# Binding a mixed charged and apolar surface on a Dabb family protein

A binder for this site on a Dabb family protein from Labrys must bury a patch of apolar side chains while accommodating the carboxylates and arginine around it, which are costly to strip of water. The candidate is a helical minibinder of 92 residues. Every structure and every verdict on binding here comes from computation, not measurement.

Target sequence: MIRHCVFLQFRNDIAEETIDELLADFALMKNIVPGLSAVVAGRNDSREGLDRGFRHGFIMDFDNEAAREAYLSHPARAALAERLLPCLDSGLDGVMVADFTL

Starting binder: SRGIREAIRELKELKEEVQRVDDAELRRLGEELGRRSVAMARRAFGGRPTYYSAFLSNLQILREFLAAADAQAAIALIDFIVLRLERILRSQ

In silico complex, binder last:
Amino acid sequence: MIRHCVFLQFRNDIAEETIDELLADFALMKNIVPGLSAVVAGRNDSREGLDRGFRHGFIMDFDNEAAREAYLSHPARAALAERLLPCLDSGLDGVMVADFTL
Amino acid sequence: SRGIREAIRELKELKEEVQRVDDAELRRLGEELGRRSVAMARRAFGGRPTYYSAFLSNLQILREFLAAADAQAAIALIDFIVLRLERILRSQ
Repeated sequence: MIRHCVFLQFRNDIAEETIDELLADFALMKNIVPGLSAVVAGRNDSREGLDRGFRHGFIMDFDNEAAREAYLSHPARAALAERLLPCLDSGLDGVMVADFTL
Repeated sequence: SRGIREAIRELKELKEEVQRVDDAELRRLGEELGRRSVAMARRAFGGRPTYYSAFLSNLQILREFLAAADAQAAIALIDFIVLRLERILRSQ
């Protein structure tokens, strides 16, 4: 199983409704990518003061590498990425990704 | 809403056409989608700028797949857009 963790820093002028809809649409990918078995998405509410401005994110669990590749190459994911990027603070510097094999 | 249901119907019809046509016709379908995208979005999401903007963005990317004659990518994206519209319809 692969756990794909994405942390996001949105620009301050992006409405929370816009962020919520983007995250909901990423979660919707669970319904169309075989082997994408779980998605959680939401706000980073850590109280440790260590979020580095990354106040939102999502985590996806893939059954295997083939499922992760199917997601990464999916046309819907490409569309979501195009909607997401203009909303990020400093472009790709507003994205942190960690993948864990479990 | 009636506009969202119409958009779903139009996208399902487009999916059926995409499955049975050649590359030149795929490009024509993309041009037709481009001409009607704003009207479709206004009927579905007029007055709801977050939904309107997201839907238009998805339609533009769908048009790009059709212009590239990438039938499989177009079909996959239509399925996602329809699923998204159905989710929105249920939440009203």

The binder presents its third and fourth helices to two stretches of the target, Glu17 to Ile32 and His74 to Arg83. Each mutant is made from the running best, initially the starting design, and compared with it.

## The contact face of helices 3 and 4

N58S/L77Q changes binder Asn58, which grazes target Ala79 and Arg83, and binder Leu77, which rests on target Ala76. The pair appears to impair predicted binding severely. No reliable bound structure emerges, so the cause is uncertain, although a polar glutamine may suit the apolar contact poorly.

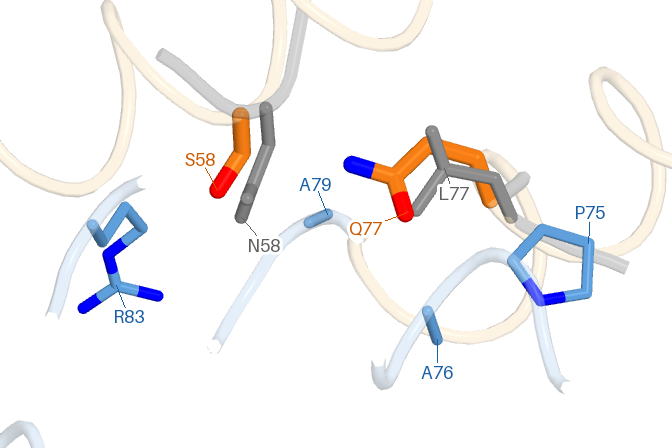
N58S/L77Q near target Pro75, Ala76, Ala79 and Arg83, with old side chains gray, new ones orange and target residues blue. Each close-up shows one of several predicted models, with close polar atoms joined by dashes; only those that persist from model to model count as bonds in the text.

T50V/S53D alters binder Thr50, which lies against target Glu17 and Glu21, and binder Ser53, which has no lasting contact. Relative to the running best, this mutant is predicted to bind far better, and both edits are kept. Val50 meets the same glutamates, perhaps favoring their methylene groups, while Asp53 stays off the target. Neither edit can be credited alone.

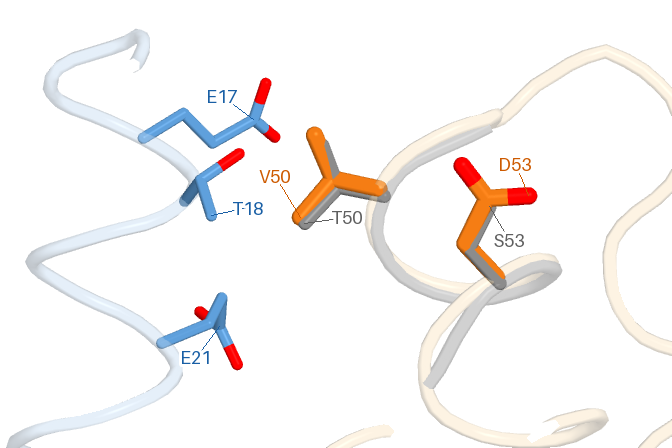
T50V/S53D with target Glu17, Thr18 and Glu21.

I61V/L77I shortens binder Ile61, which touches target Ala79 and Glu82, and reshapes Leu77 over target Ala76. Computed affinity decreases. Val61 retains only Ala79, while Ile77 adds target Pro75; branching nearer the backbone may fit poorly at position 77.

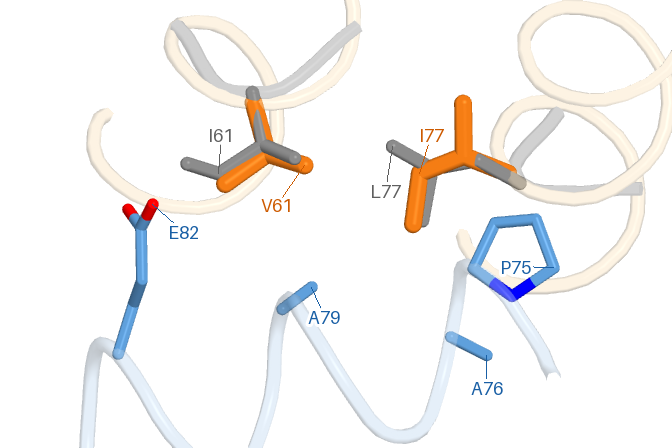
I61V/L77I with target Pro75, Ala76, Ala79 and Glu82.

E64R reverses the charge of binder Glu64, which sits near the like-charged target Glu82. Under this edit, the interface is expected to become neither stronger nor weaker, and the running best stands. Arg64 forms a salt bridge with Glu82, whose benefit may be offset by the cost of desolvation.

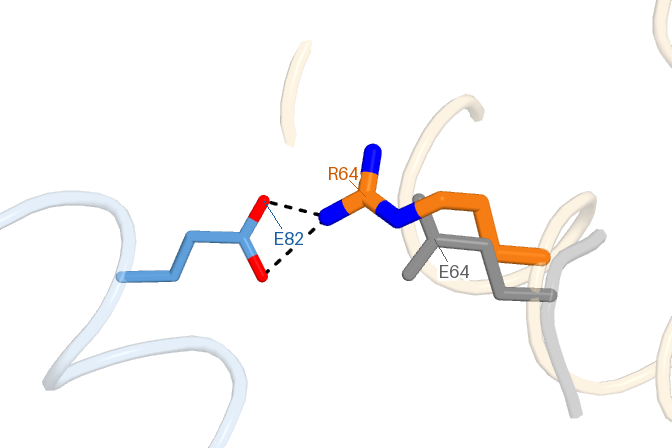
E64R beside target Glu82.

S37E/V50T changes binder Ser37, off the interface in helix 2, and restores threonine where Val50 meets target Glu17 and Glu21. The mutant is predicted to leave the binder less able to bind. Thr50 keeps both contacts, but binder Tyr51 loses a hydrogen bond to Glu21. Valine may help position its neighbor, though S37E could also contribute.

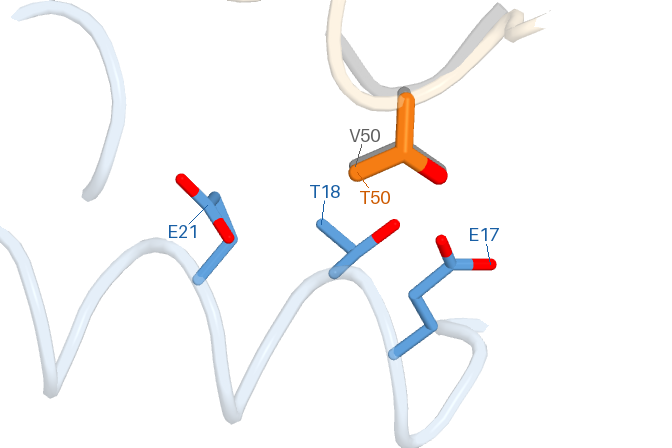
V50T with target Glu17, Thr18 and Glu21.

## Around target Glu21, Asp25 and Arg83

R84S removes binder Arg84, which forms a salt bridge with target Asp25 but lies close to target Arg83. The edit appears to impair modelled binding greatly. The mutant cannot be placed with confidence, suggesting that this version of the binder depends on the bridge or on its positive charge.

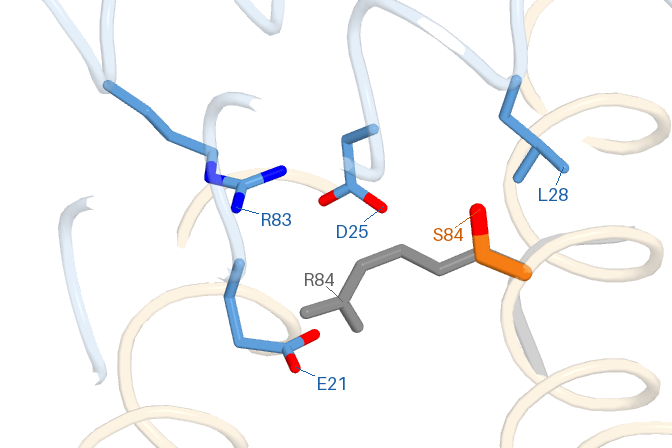
R84S laid onto the earlier design's pose, with target Glu21, Asp25, Leu28 and Arg83.

R87N replaces binder Arg87, which pairs with both target Glu21 and Asp25. Relative to the running best, the mutant is expected to bind worse. Asn87 makes no stable contact, and binder Tyr51 loses its hydrogen bond to Glu21. A short, neutral amide probably cannot span the two carboxylates.

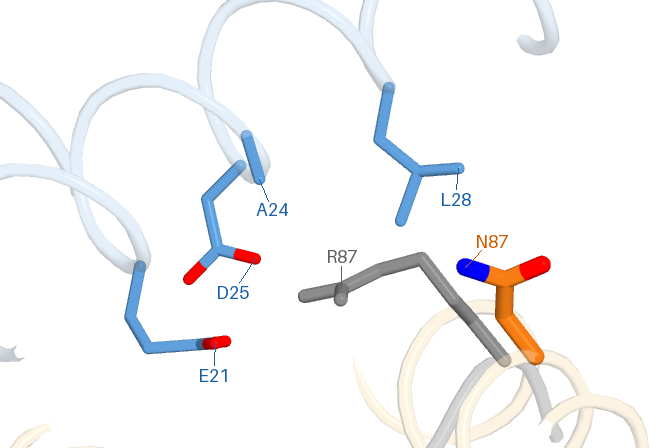
R87N with target Glu21, Ala24, Asp25 and Leu28.

A54R enlarges binder Ala54, which only brushes target Arg83. Predicted affinity falls sharply. There is no dependable complex to inspect, but crowding and repulsion from Arg83 are plausible causes.

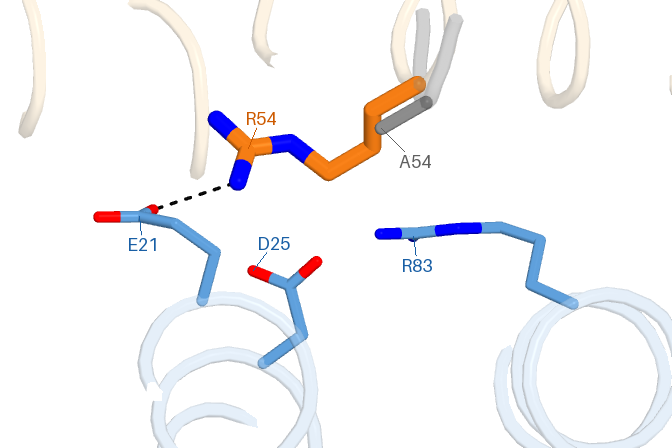
A54R with target Glu21, Asp25 and Arg83.

## The apolar patch and its margins

A76P/L83Y changes binder Ala76, against target Pro75, and binder Leu83, against target Leu28 and Asn31. Under these edits, the modelled interface becomes weaker. Pro76 keeps its contact, while Tyr83 hydrogen-bonds to Asn31 but leaves Leu28, and contacts shift elsewhere. Either lost apolar packing or proline strain in helix 4 could be responsible.

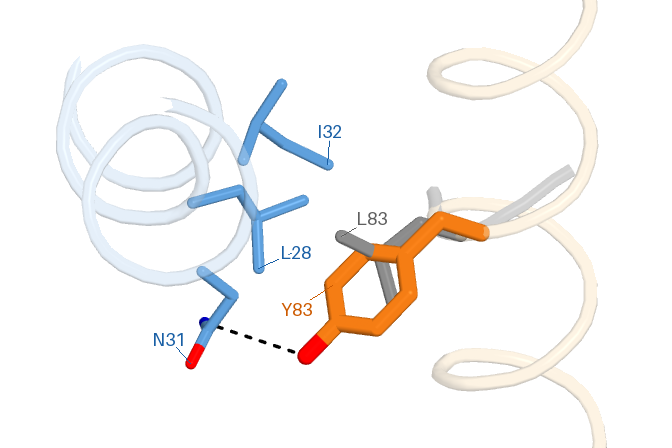
L83Y with target Leu28, Asn31 and Ile32.

F65M/F80Y alters binder Phe65, which covers target Pro75, and binder Phe80, which nestles among target Asp25, Leu28, Met29, Ile32, Ala76 and Leu80. The mutant is predicted to be far less able to bind. Met65 still reaches Pro75, but Tyr80 keeps only Ile32, Ala76 and Leu80. A hydroxyl may be unwelcome in this largely apolar pocket, although the edits are not separated.

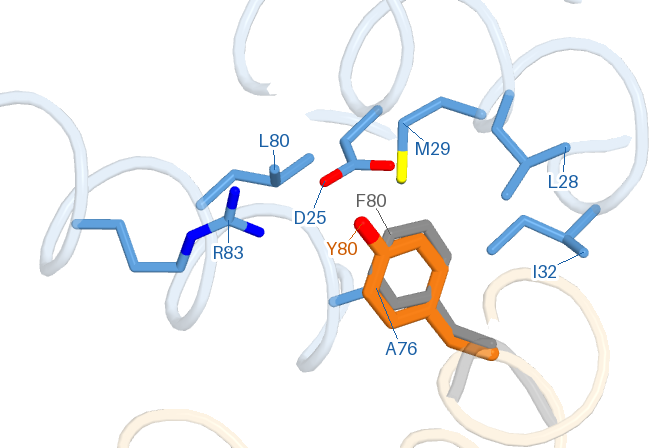
F80Y among target Asp25, Leu28, Met29, Ile32, Ala76 and Leu80.

V50S puts a small polar residue where binder Val50 leans on target Glu17 and Glu21. It appears to impair predicted binding. Ser50 gains a hydrogen bond to Glu17 but gives up the packing. Together with the threonine mutants, this suggests that apolar bulk serves better here than a hydroxyl.

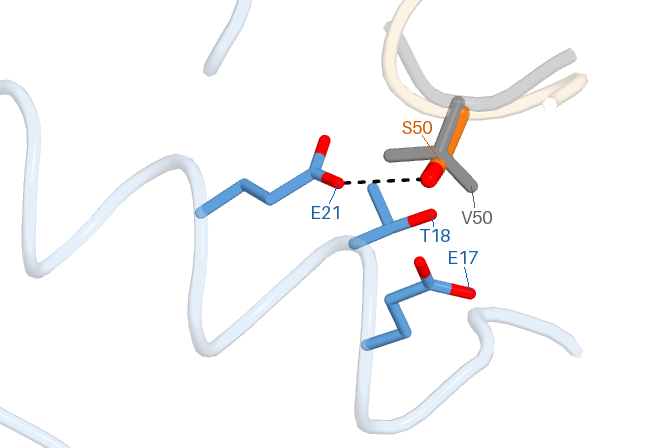
V50S with target Glu17, Thr18 and Glu21.

I61V, now alone, trims binder Ile61 where it meets target Ala79 and Glu82. Relative to the running best, it is predicted to bind better and is carried forward. Val61 holds both contacts, and binder Leu77 gains Ala79, perhaps because the helices settle closer. This points to L77I as the liability in I61V/L77I.

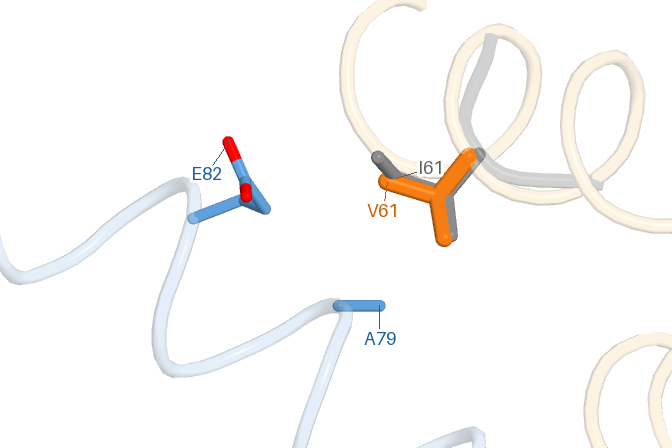
I61V with target Ala79 and Glu82.

A54I/L77M changes binder Ala54, at the edge of target Arg83, and Leu77, which now spans target Pro75, Ala76 and Ala79. Computed affinity drops steeply. Ile54 reaches target Glu21 and Arg83, Met77 retains only Ala79, and binder Val50, Ser57 and Val61 each lose a contact. Bulk at position 54 may prop helix 3 away, though methionine could share the blame.

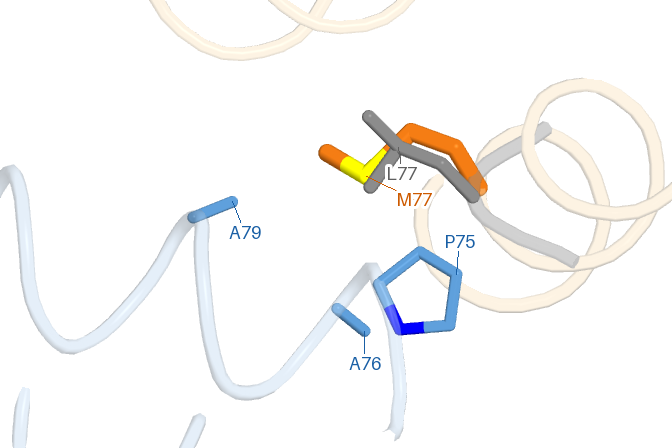
L77M with target Pro75, Ala76 and Ala79.

## The scaffold and the rim of the site

A24P places proline at binder Ala24, a helix 2 residue with no sustained target contact. Under this edit, the predicted interface is about as strong as before, and the edit is not kept. Pro24 likewise stays clear of the target, which probably explains the indifference.

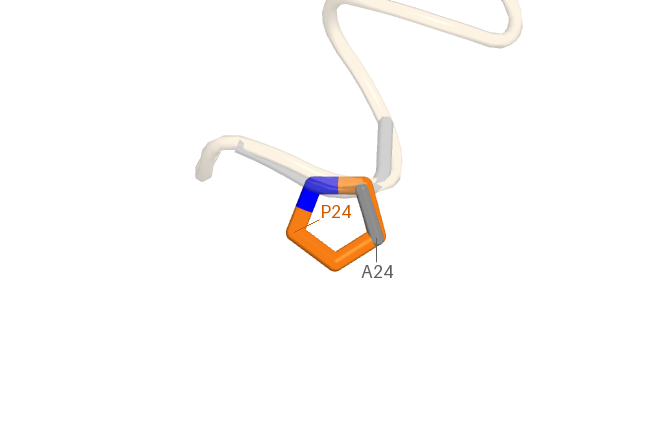
A24P, with no target residue near enough to be drawn.

A73F/L83F introduces rings at binder Ala73, on target Pro75, and binder Leu83, on target Leu28. The mutant is expected to be less able to bind. Phe73 stays on Pro75, but Phe83 trades Leu28 for target Asn31 and Ile32, and binder Leu77 and Phe80 lose some packing. Both aromatic replacements at position 83 abandon Leu28, hinting that leucine fits better, though neither is tested alone.

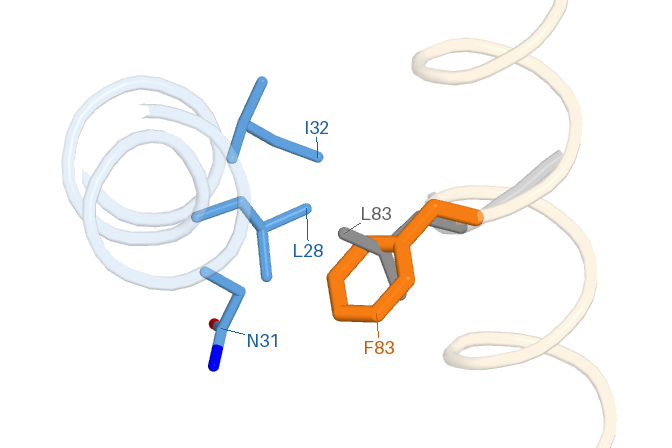
L83F with target Leu28, Asn31 and Ile32.

E64R/R84S combines two earlier edits. Binder Glu64 now has no persistent contact, while binder Arg84 bridges target Glu21 and Asp25, touches target Leu28 and remains near target Arg83. The pair appears to improve predicted binding, and both edits are kept. Arg64 pairs with target Glu82, Ser84 hydrogen-bonds to Asp25, and binder Arg87 gains packing against target Ala24 and Leu28.

Separately, E64R is neutral and R84S very damaging in the predictions. Arg64 may restore the positive charge lost at position 84, while serine relieves repulsion from Arg83. Val61 is also new since those single mutants and may contribute.

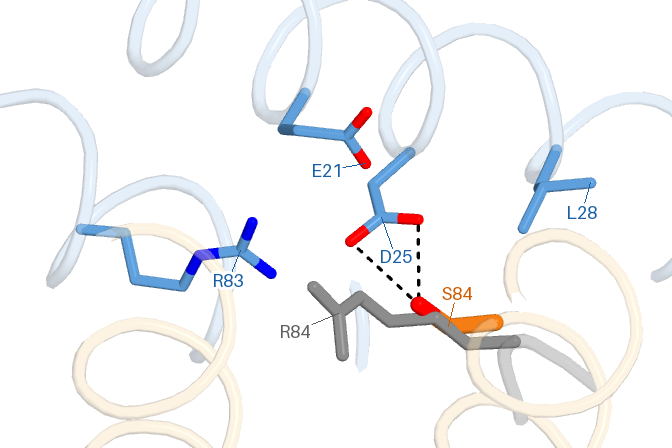
R84S with target Glu21, Asp25, Leu28 and Arg83.

A73I/L77A enlarges binder Ala73, on target Pro75, and truncates binder Leu77, on target Pro75 and Ala76. Relative to the running best, the mutant is predicted to bind far worse. No trustworthy pose results; a cavity at position 77 or crowding at position 73 could be the cause.

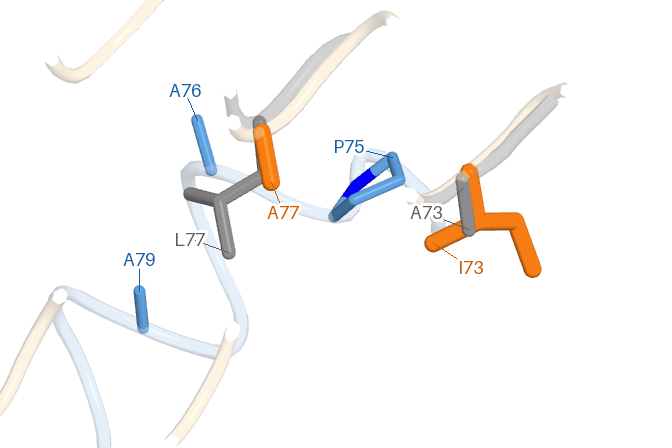
A73I/L77A laid onto the earlier design's pose, with target Pro75, Ala76 and Ala79.

## The interface as a whole

The best design overall carries T50V/S53D/I61V/E64R/R84S. Its interface is modelled with confidence, and it is predicted to bind far better than the start.

Final binder: SRGIREAIRELKELKEEVQRVDDAELRRLGEELGRRSVAMARRAFGGRPVYYDAFLSNLQVLRRFLAAADAQAAIALIDFIVLSLERILRSQ

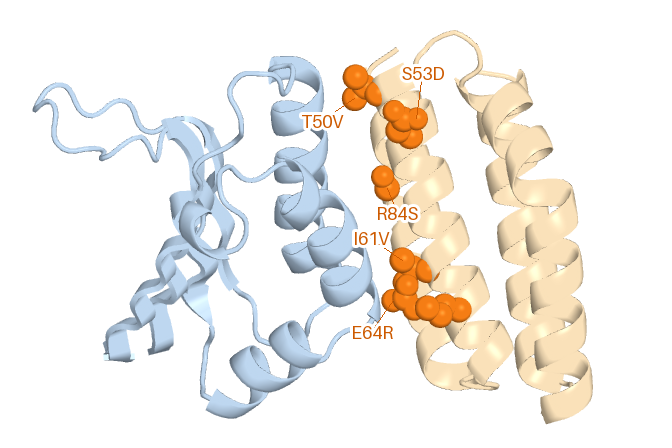
The final complex, with the target pale blue, the binder pale orange and side chains that differ from the start as orange spheres.

The predictions favor an apolar center, with binder Phe80 in the pocket around target Leu28, Met29, Ile32 and Leu80. Beside it, binder Leu83 lies on target Leu28, and binder Leu77 on target Pro75 and Ala76. Binder Phe65, Ala73 and Ala76 complete the cover over that proline, and valine is preferred at binder positions 50 and 61.

Around this center, the models favor partners for the target's carboxylates: binder Arg87 for Glu21 and Asp25, binder Tyr51 for Glu21, and binder Arg64 with Ser84, adopted together, for Glu82 and Asp25. They disfavor a hydroxyl at binder position 50, bulk at 54, a short neutral residue at 87, and removal of Arg84 on its own. On the weaker evidence of paired edits, they also discourage tyrosine at 80, aromatic rings at 83 and replacement of Leu77.